Researcher: The target is an anti-sigma factor antagonist from unclassified Planctomycetota, possibly a single domain of it: MEIHEHPCNVEGVTLLTLDGGLDHTNTDGFAEKMENLLQQGTPRVVLDLGRLTYASSWGLAALVRLHHHYRARGGQIAFANLHSAVATLLRVTHLDRLFDLYPTVAEALAHVTPRPADEKAE

The starting design is this minibinder: SREEIKEILERLLKYAEKLLEENPDYDGVGGALIAFVDLMGYYDFKDEKLERRARRIAKKVIEKIKEQQ

The predicted pose of the binder on its target:
């Protein structure tokens, strides 16, 4: 599985694409990369799953662990472009109710971005 | 909520049991059990019935893997 980082116009957010499959052979490496990002002070990540062709239950466990790990440190992982067997797996387990899921990268980016001055509405 | 977490836990075990029946392997059944344990720990969720069910699944997958040797 390949992990590609992409520039995005949202300050403080890292956009990653997962390309291939997520299973027991690569979940440790994936978790290490995500931990390194968290330690660099980038607590908001969008994972584009549009090129993720499959995830085993080991891969699923890694996503659950990362979701909670980021939240515990004040961060967030948003998941975008969920489709295929991965979407089915999340739906049948109800993990789709736990994760921050969005149909598109654009929507995921909008949700992890602090809104400029929106709250003060003066 | 506790009820949403319980449902996720139950569905993970149901999925693990399905895999145990259809295509028992460590990556599928083992992964579902790891997700179950992590959620139980993360939410400090305690349910003796669910824990017994998970242990039965773990025992069965280990037995099936040994039979393939």
């Amino acid at each position: 599985m390949e992990i590609h980082e992409h520039p995005c116009n949202v300050e403080g957010v890292t956009l990653l694409t997962l390309d291939g499959g997520l299973d027991h052979t690569n979940t440790d490496g994936f978790a290490e990369k995500m931990e390194n990002l968290l330690q660099q002070g980038t607590p908001r990540v969008v994972l584009d799953l549009g090129r993720l062709t499959y995830a085993s239950s080991w891969g699923l466990a890694a996503l659950v662990r990362l979701h909670h790990h980021y939240r515990a440190r004040g961060g967030q992982i948003a998941f975008a472009n969920l489709h295929s067997a991965v979407a089915t797996l999340l739906r049948v387990t109800h993990l789709d109710r736990l994760f921050d899921l969005y149909p598109t990268v654009a929507e995921a980016l909008a949700h992890v971005t602090p809104r400029p001055a929106d709250e003060k509405a003066e | 909520s506790r009820e949403e977490i319980k449902e996720i836990l139950e569905r993970l075990l149901k999925y693990a049991e399905k895999l145990l029946e259809e295509n028992p392997d460590y990556d599928g059944v083992g992964g579902a059990l790891i997700a179950f344990v992590d959620l139980m720990g993360y939410y400090d969720f305690k349910d003796e019935k669910l824990e017994r069910r998970a242990r039965r699944i773990a025992k069965k997958v280990i037995e099936k893997i040994k039979e393939q040797q």

Modeller: The structures and binding effects are all computed, and none has been tested experimentally.

Researcher: Binder I34, in helix 2, rests against the target's W58 and A61. Does I34T make the binder less effective in the predictions?

Modeller: No, more effective. Threonine keeps both contacts, and binder D38 now also lies against target R65. A smaller branched side chain may fit more comfortably here. This variant becomes the reference.

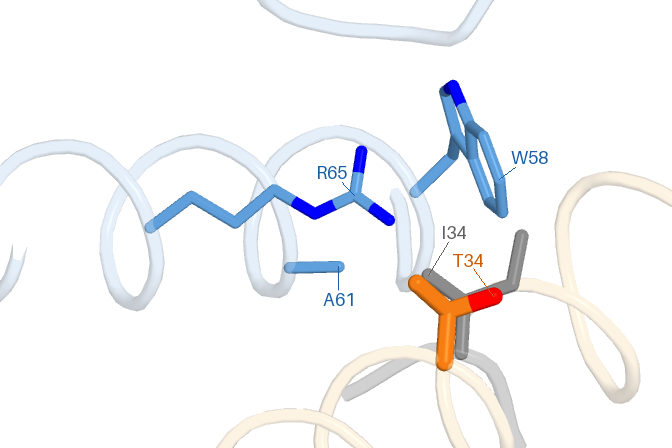
I34T near target W58, A61 and R65, with the old side chain gray, the new one orange and target residues blue. Throughout, dashed lines are the polar contacts of just the one model drawn; some don't hold up in repeat predictions, and the text doesn't count them.

Researcher: Binder L19 only grazes target S57, while D38 forms a salt bridge with target R65. Is the L19V/D38E variant predicted to bind less well than the reference?

Modeller: Yes, much less well, and it has no reliable placement on the target. Glutamate keeps the charge but may be too long for the pairing, though valine could also be responsible.

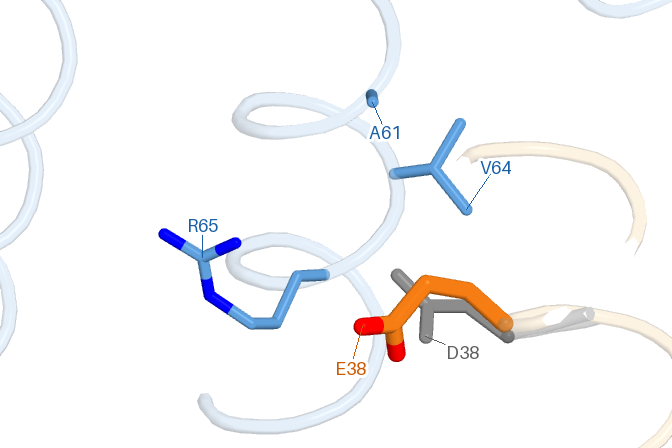
D38E with target A61, V64 and R65.

Researcher: In binder helix 1, I8 lies against target H94 and L95. Does I8N weaken predicted binding?

Modeller: Yes, greatly. No convincing complex emerges. A polar amide is probably a poor substitute for a hydrocarbon side chain beside that leucine.

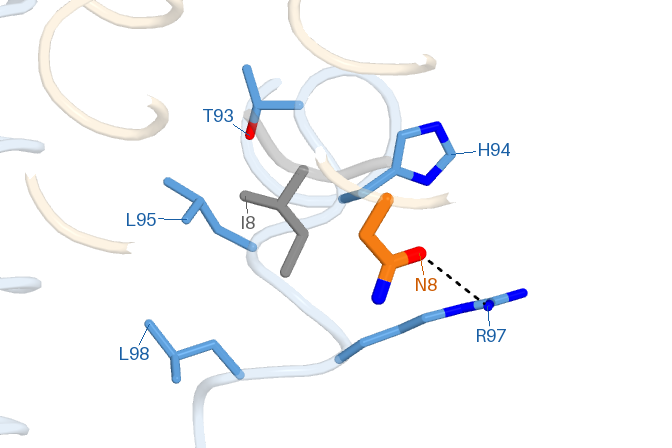
I8N with target T93, H94, L95, R97 and L98.

Researcher: Back to the salt bridge between binder D38 and target R65. What is your estimate for D38A alone?

Modeller: It weakens binding sharply, by this estimate, and leaves the binding position uncertain. Alanine has no charge to offer the arginine, which suggests that the ion pair helps anchor helix 2.

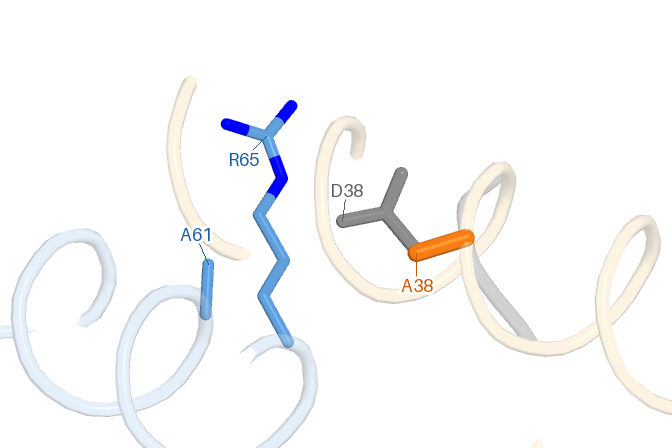
D38A, overlaid on the earlier design's pose, with target A61 and R65.

Researcher: Binder A32, in helix 2, just brushes target S57. Does A32S make the modelled binder less effective?

Modeller: Yes, less effective. Serine also just brushes S57. Binder D27 gains a backbone hydrogen bond to target W58, but loses its bond to S56 and its packing against H24. The added hydroxyl may shift this end of the helix.

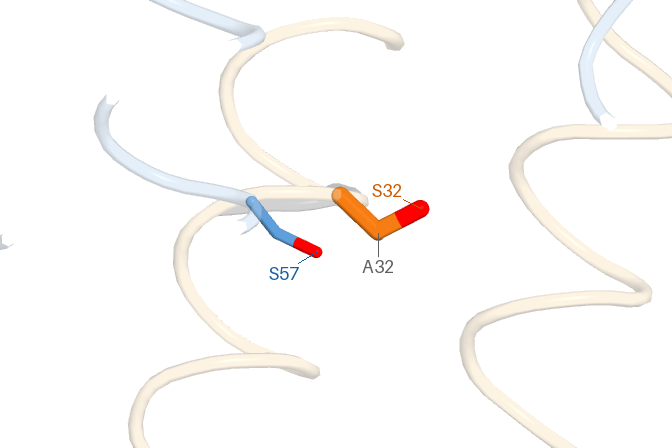
A32S beside target S57.

Researcher: Binder T34 sits against target W58 and A61. Is the T34G variant expected to bind less well than the reference?

Modeller: Yes, less well, with no dependable docking position. Threonine improved on isoleucine, but shrinking to glycine probably gives up useful packing and makes the helix floppier.

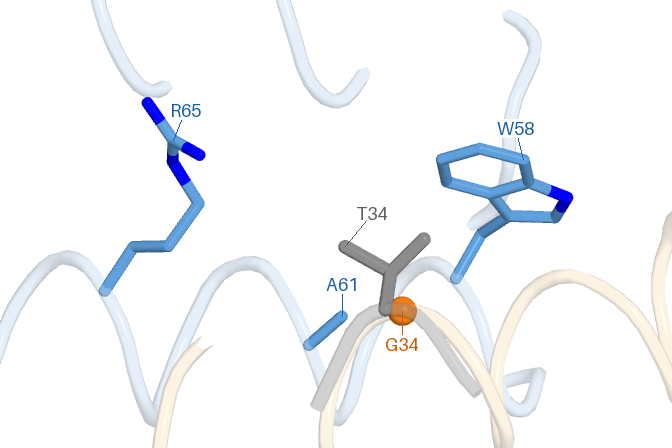
T34G with target W58, A61 and R65.

Researcher: Next along the binder, A35 meets target A61. Does A35H weaken binding in the model?

Modeller: Yes, severely, and the binder finds no clear placement. Two alanines in contact imply closely spaced helices, probably with no room for a histidine ring.

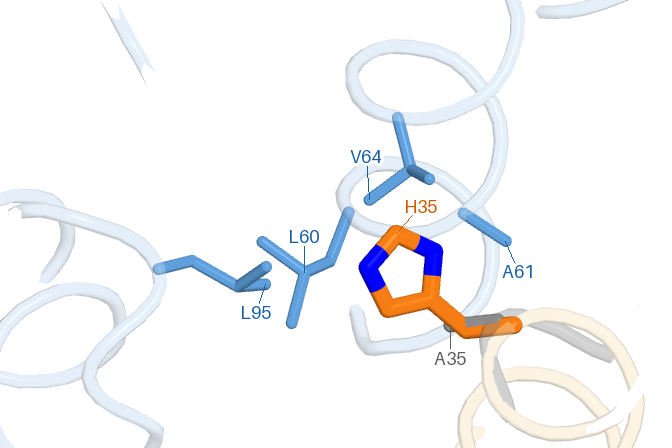
A35H, overlaid on the earlier design's pose, with target L60, A61, V64 and L95.

Researcher: Binder Y15, in helix 1, touches target L89, and D38 pairs with target R65. Would you estimate that Y15R/D38R strengthens, weakens or preserves binding?

Modeller: Weakens, by this estimate, and the arrangement of the complex is uncertain. One arginine would face R65 with a like charge, and the other would bring charge beside a leucine. Either could contribute.

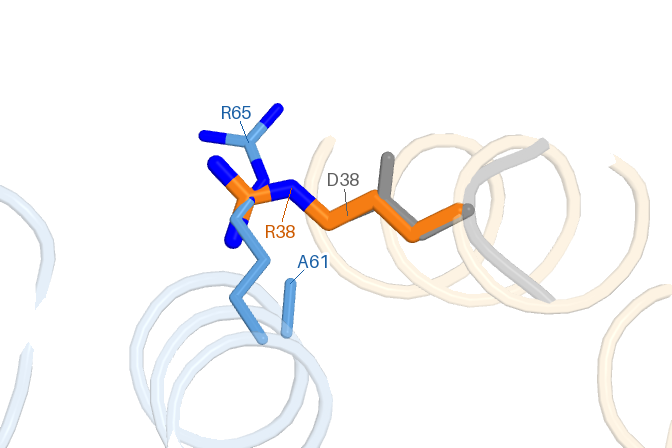
D38R, overlaid on the earlier design's pose, with target A61 and R65.

Researcher: Binder R11, in helix 1, hydrogen-bonds to target H94 and the V92 backbone, and lies against T93 and H94. A35 meets target A61. Does R11L/A35F make the binder less effective?

Modeller: Yes, far less in the prediction, with no trustworthy complex. Phenylalanine may crowd position 35, as histidine seemed to, but its effect can't be separated from the leucine's.

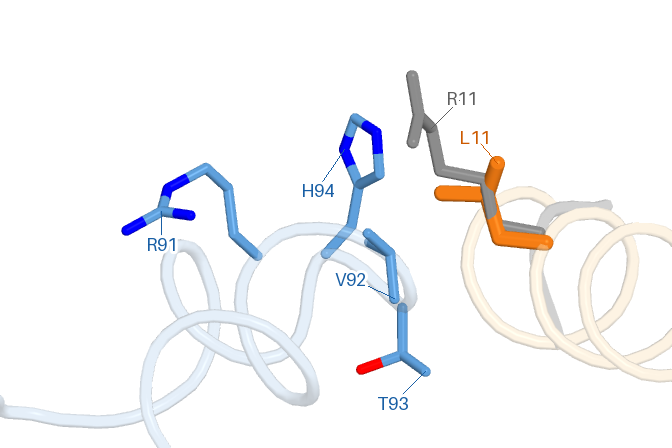
R11L with target R91, V92, T93 and H94.

Researcher: Take binder R11 again, with those same bonds, and G28 in helix 2, whose backbone hydrogen-bonds to target S57. Is the R11G/G28D variant predicted to bind less well than the reference?

Modeller: No, it binds much better in the model and becomes the reference. D28 keeps the backbone bond, packs against S57 and adds hydrogen bonds to its side chain and backbone. Binder D27 gains bonds to target W58, and A32 a backbone bond to S57. Meanwhile G11 only skims target V92, T93 and H94, binder E7 leaves H94, and D27 loses a bond to H24. The firmer hold around S57 may outweigh those losses, or removing arginine may itself help.

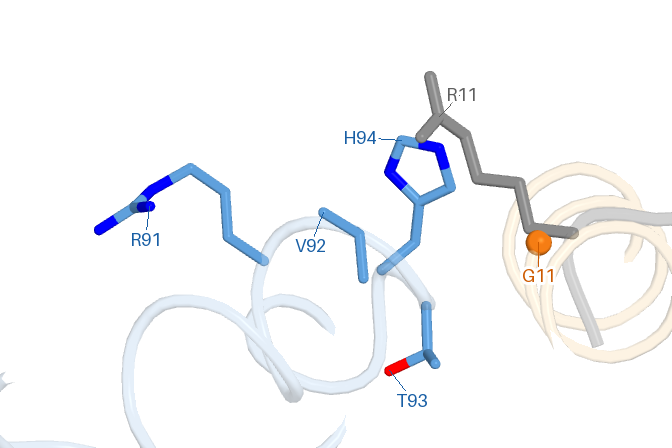
R11G with target R91, V92, T93 and H94.

Researcher: Farther down binder helix 2, Y42 lies against target R65 and H68. Does Y42I weaken predicted binding?

Modeller: Yes, it does. Isoleucine touches H68 but no longer R65. The broad tyrosine ring seems better able to span both.

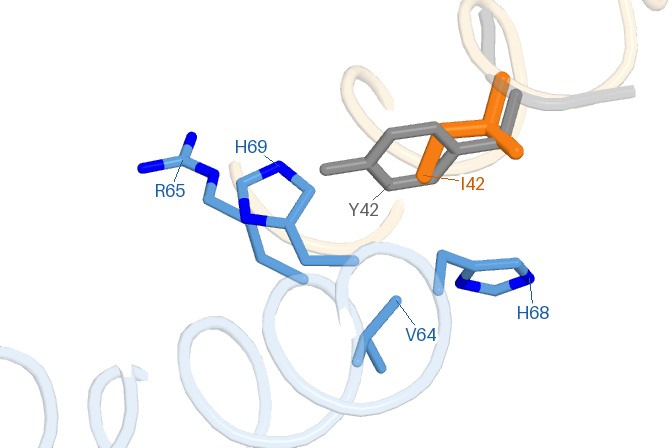
Y42I with target V64, R65, H68 and H69.

Researcher: Binder D28 has those hydrogen bonds to target S57, while D44, in a binder loop, makes no lasting contact. What is your estimate for D28G/D44E?

Modeller: Much weaker binding, by this estimate. G28 retains only the backbone bond to S57, and binder D27 loses a bond to target W58. E44 still makes no lasting contact, so the missing aspartate at 28 is the likelier cause, though it isn't isolated.

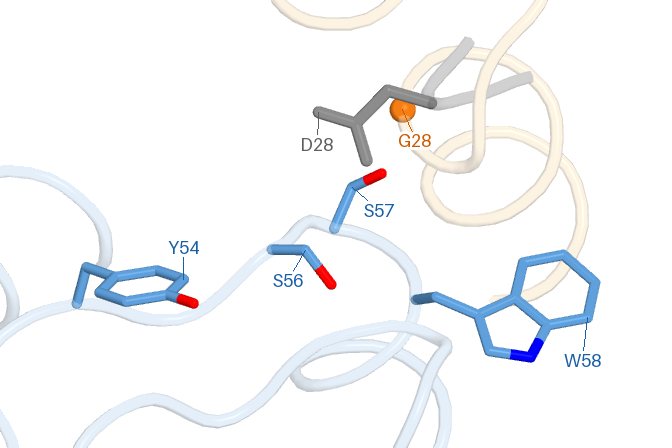
D28G with target Y54, S56, S57 and W58.

Researcher: Binder G11 skims target V92, T93 and H94, and Y15 now rests on L89 and T93. Does G11L/Y15M make the binder less effective?

Modeller: Yes, it is predicted to be far less effective, with no reliable bound arrangement. Leucine may keep helix 1 from approaching closely, or methionine may cover the surface less well than the ring did.

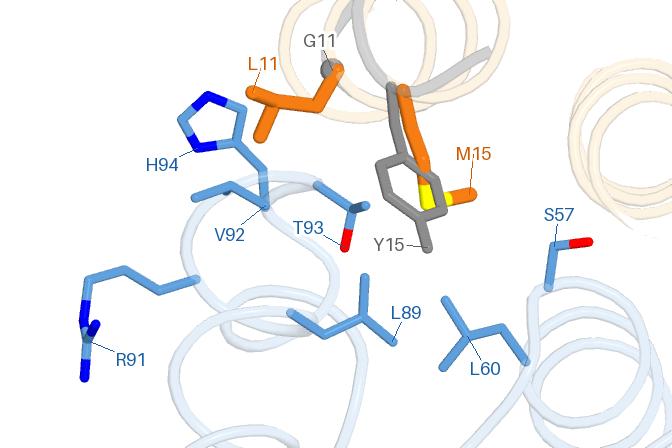
Y15M and G11L, overlaid on the earlier design's pose, with target S57, L60, L89, R91, V92, T93 and H94.

Researcher: In binder helix 2, G31 lightly touches target S57, W58 and A61, and T34 sits against the latter two. Is the G31A/T34H variant expected to bind less well than the reference?

Modeller: Yes, much less well. A31 presses against S57 and W58, but H34 has no stable contact, and the bonds from binder A32 to S57 and from the D27 side chain to W58 disappear. Extra bulk at either position may push the helix away.

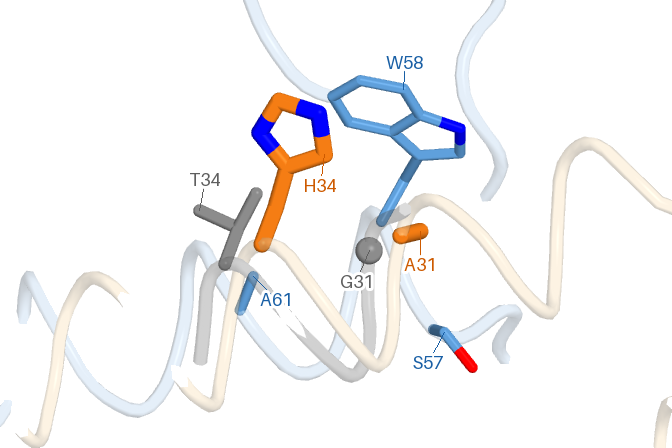
G31A and T34H with target S57, W58 and A61.

Researcher: Binder D27 hydrogen-bonds to target W58 through both backbone and side chain. Y43, at the other end of helix 2, rests on and hydrogen-bonds to target H68. Does D27N/Y43S weaken predicted binding?

Modeller: No, it strengthens it, making this variant the reference. N27 keeps only the backbone bond, S43 has no persistent contact, and binder A32 loses its bond to target S57. However, binder E4 gains a salt bridge with target R97, and L39 now packs against target L98. Removing the tyrosine may let the helices settle closer there, although the asparagine could share the credit.

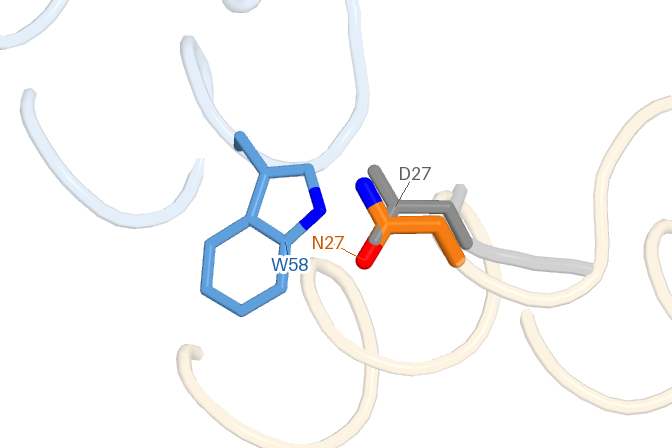
D27N beside target W58.

Researcher: Binder Y42 still spans target R65 and H68. Would you estimate that Y42D strengthens, weakens or preserves binding?

Modeller: Weakens it greatly, by this estimate. Aspartate touches and hydrogen-bonds to H68 but misses R65, and the bridge from binder E4 to target R97 is lost. Complementary charge apparently cannot replace the ring's reach and surface.

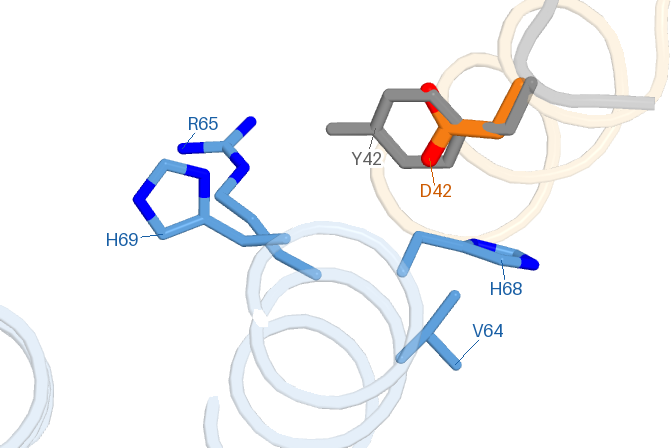
Y42D with target V64, R65, H68 and H69.

Researcher: Binder G30 only grazes target W58, and S43 makes no lasting contact. Does G30A/S43Y make the modelled binder less effective?

Modeller: Yes, far less effective. A30 still only grazes W58. Y43 bonds to target H68 and packs against H68 and L98, and binder D28 gains packing against target S56 and S57, but binder L39 loses L98. Tyrosine may displace a more useful leucine contact, though an effect of alanine can't be excluded.

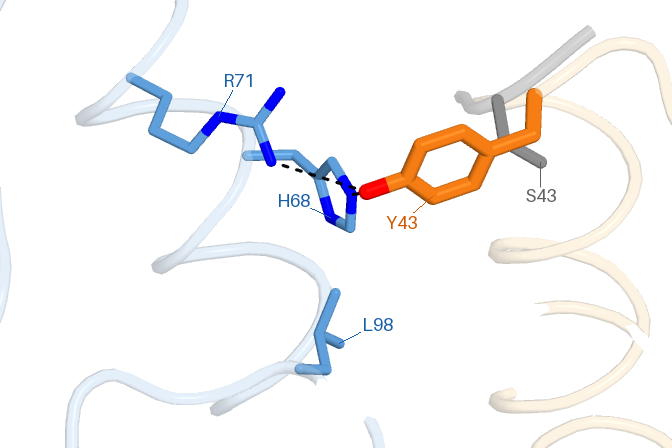
S43Y with target H68, R71 and L98.

Researcher: With serine at 43 in the reference, binder Y42 lies against target R65 and H68. Is a Y42I variant of this design predicted to bind less well?

Modeller: Yes, much less well. Isoleucine again touches only H68, and binder L39 also loses target L98. With no tyrosine at 43, this end of the helix may depend more on the ring at 42.

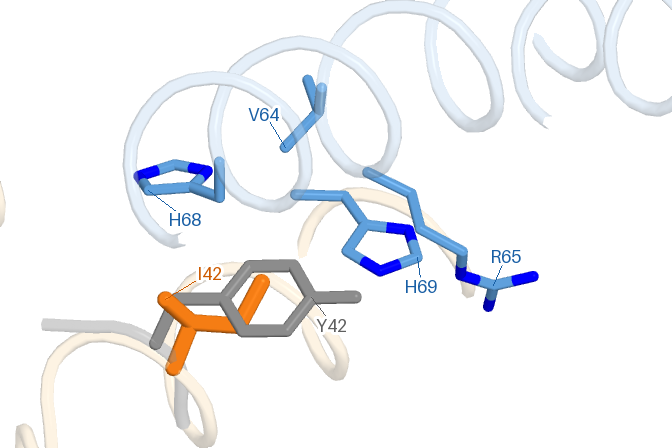
Y42I with target V64, R65, H68 and H69.

Researcher: Which design is best overall?

Modeller: The one carrying R11G/D27N/G28D/I34T/Y43S. It is predicted to bind far better than the starting design, and its interface is modelled with confidence. Its sequence is: SREEIKEILEGLLKYAEKLLEENPDYNDVGGALTAFVDLMGYSDFKDEKLERRARRIAKKVIEKIKEQQ

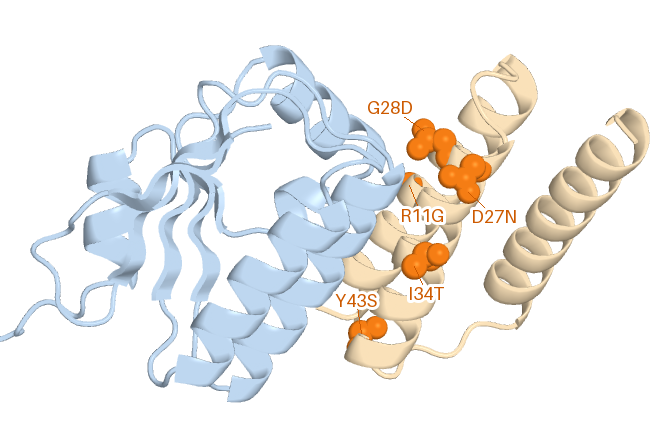
The final complex, with the target pale blue, the binder pale orange and side chains that differ from the start as orange spheres.

Researcher: What does this target want from a binder?

Modeller: The predictions favor two helices fitted closely to it. On binder helix 1, nonpolar I8 covers target H94, L95, R97 and L98, while L12 meets T93 and L95, and Y15 meets S57, L89 and T93. Acidic E4 and E7 pair with target R97, though neither was mutated.

On binder helix 2, the backbones of N27 and D28 hydrogen-bond to target W58 and S57, respectively. Aspartate looks preferable at 28, although its side-chain bonds don't persist in the final model. The predictions also favor threonine at 34 against target W58 and A61, alanine at 35 against A61, aspartate at 38 for R65, leucine at 39 against L98, and tyrosine at 42 across R65 and H68.

They argue against asparagine at binder position 8, serine at 32, glycine at 34, a ring at 35, losing the charge at 38, and replacing the ring at 42. Small residues look safer at 11, 30, 31 and 43, but that evidence comes only from paired mutations. Close fit seems to matter more than simply adding hydrogen bonds.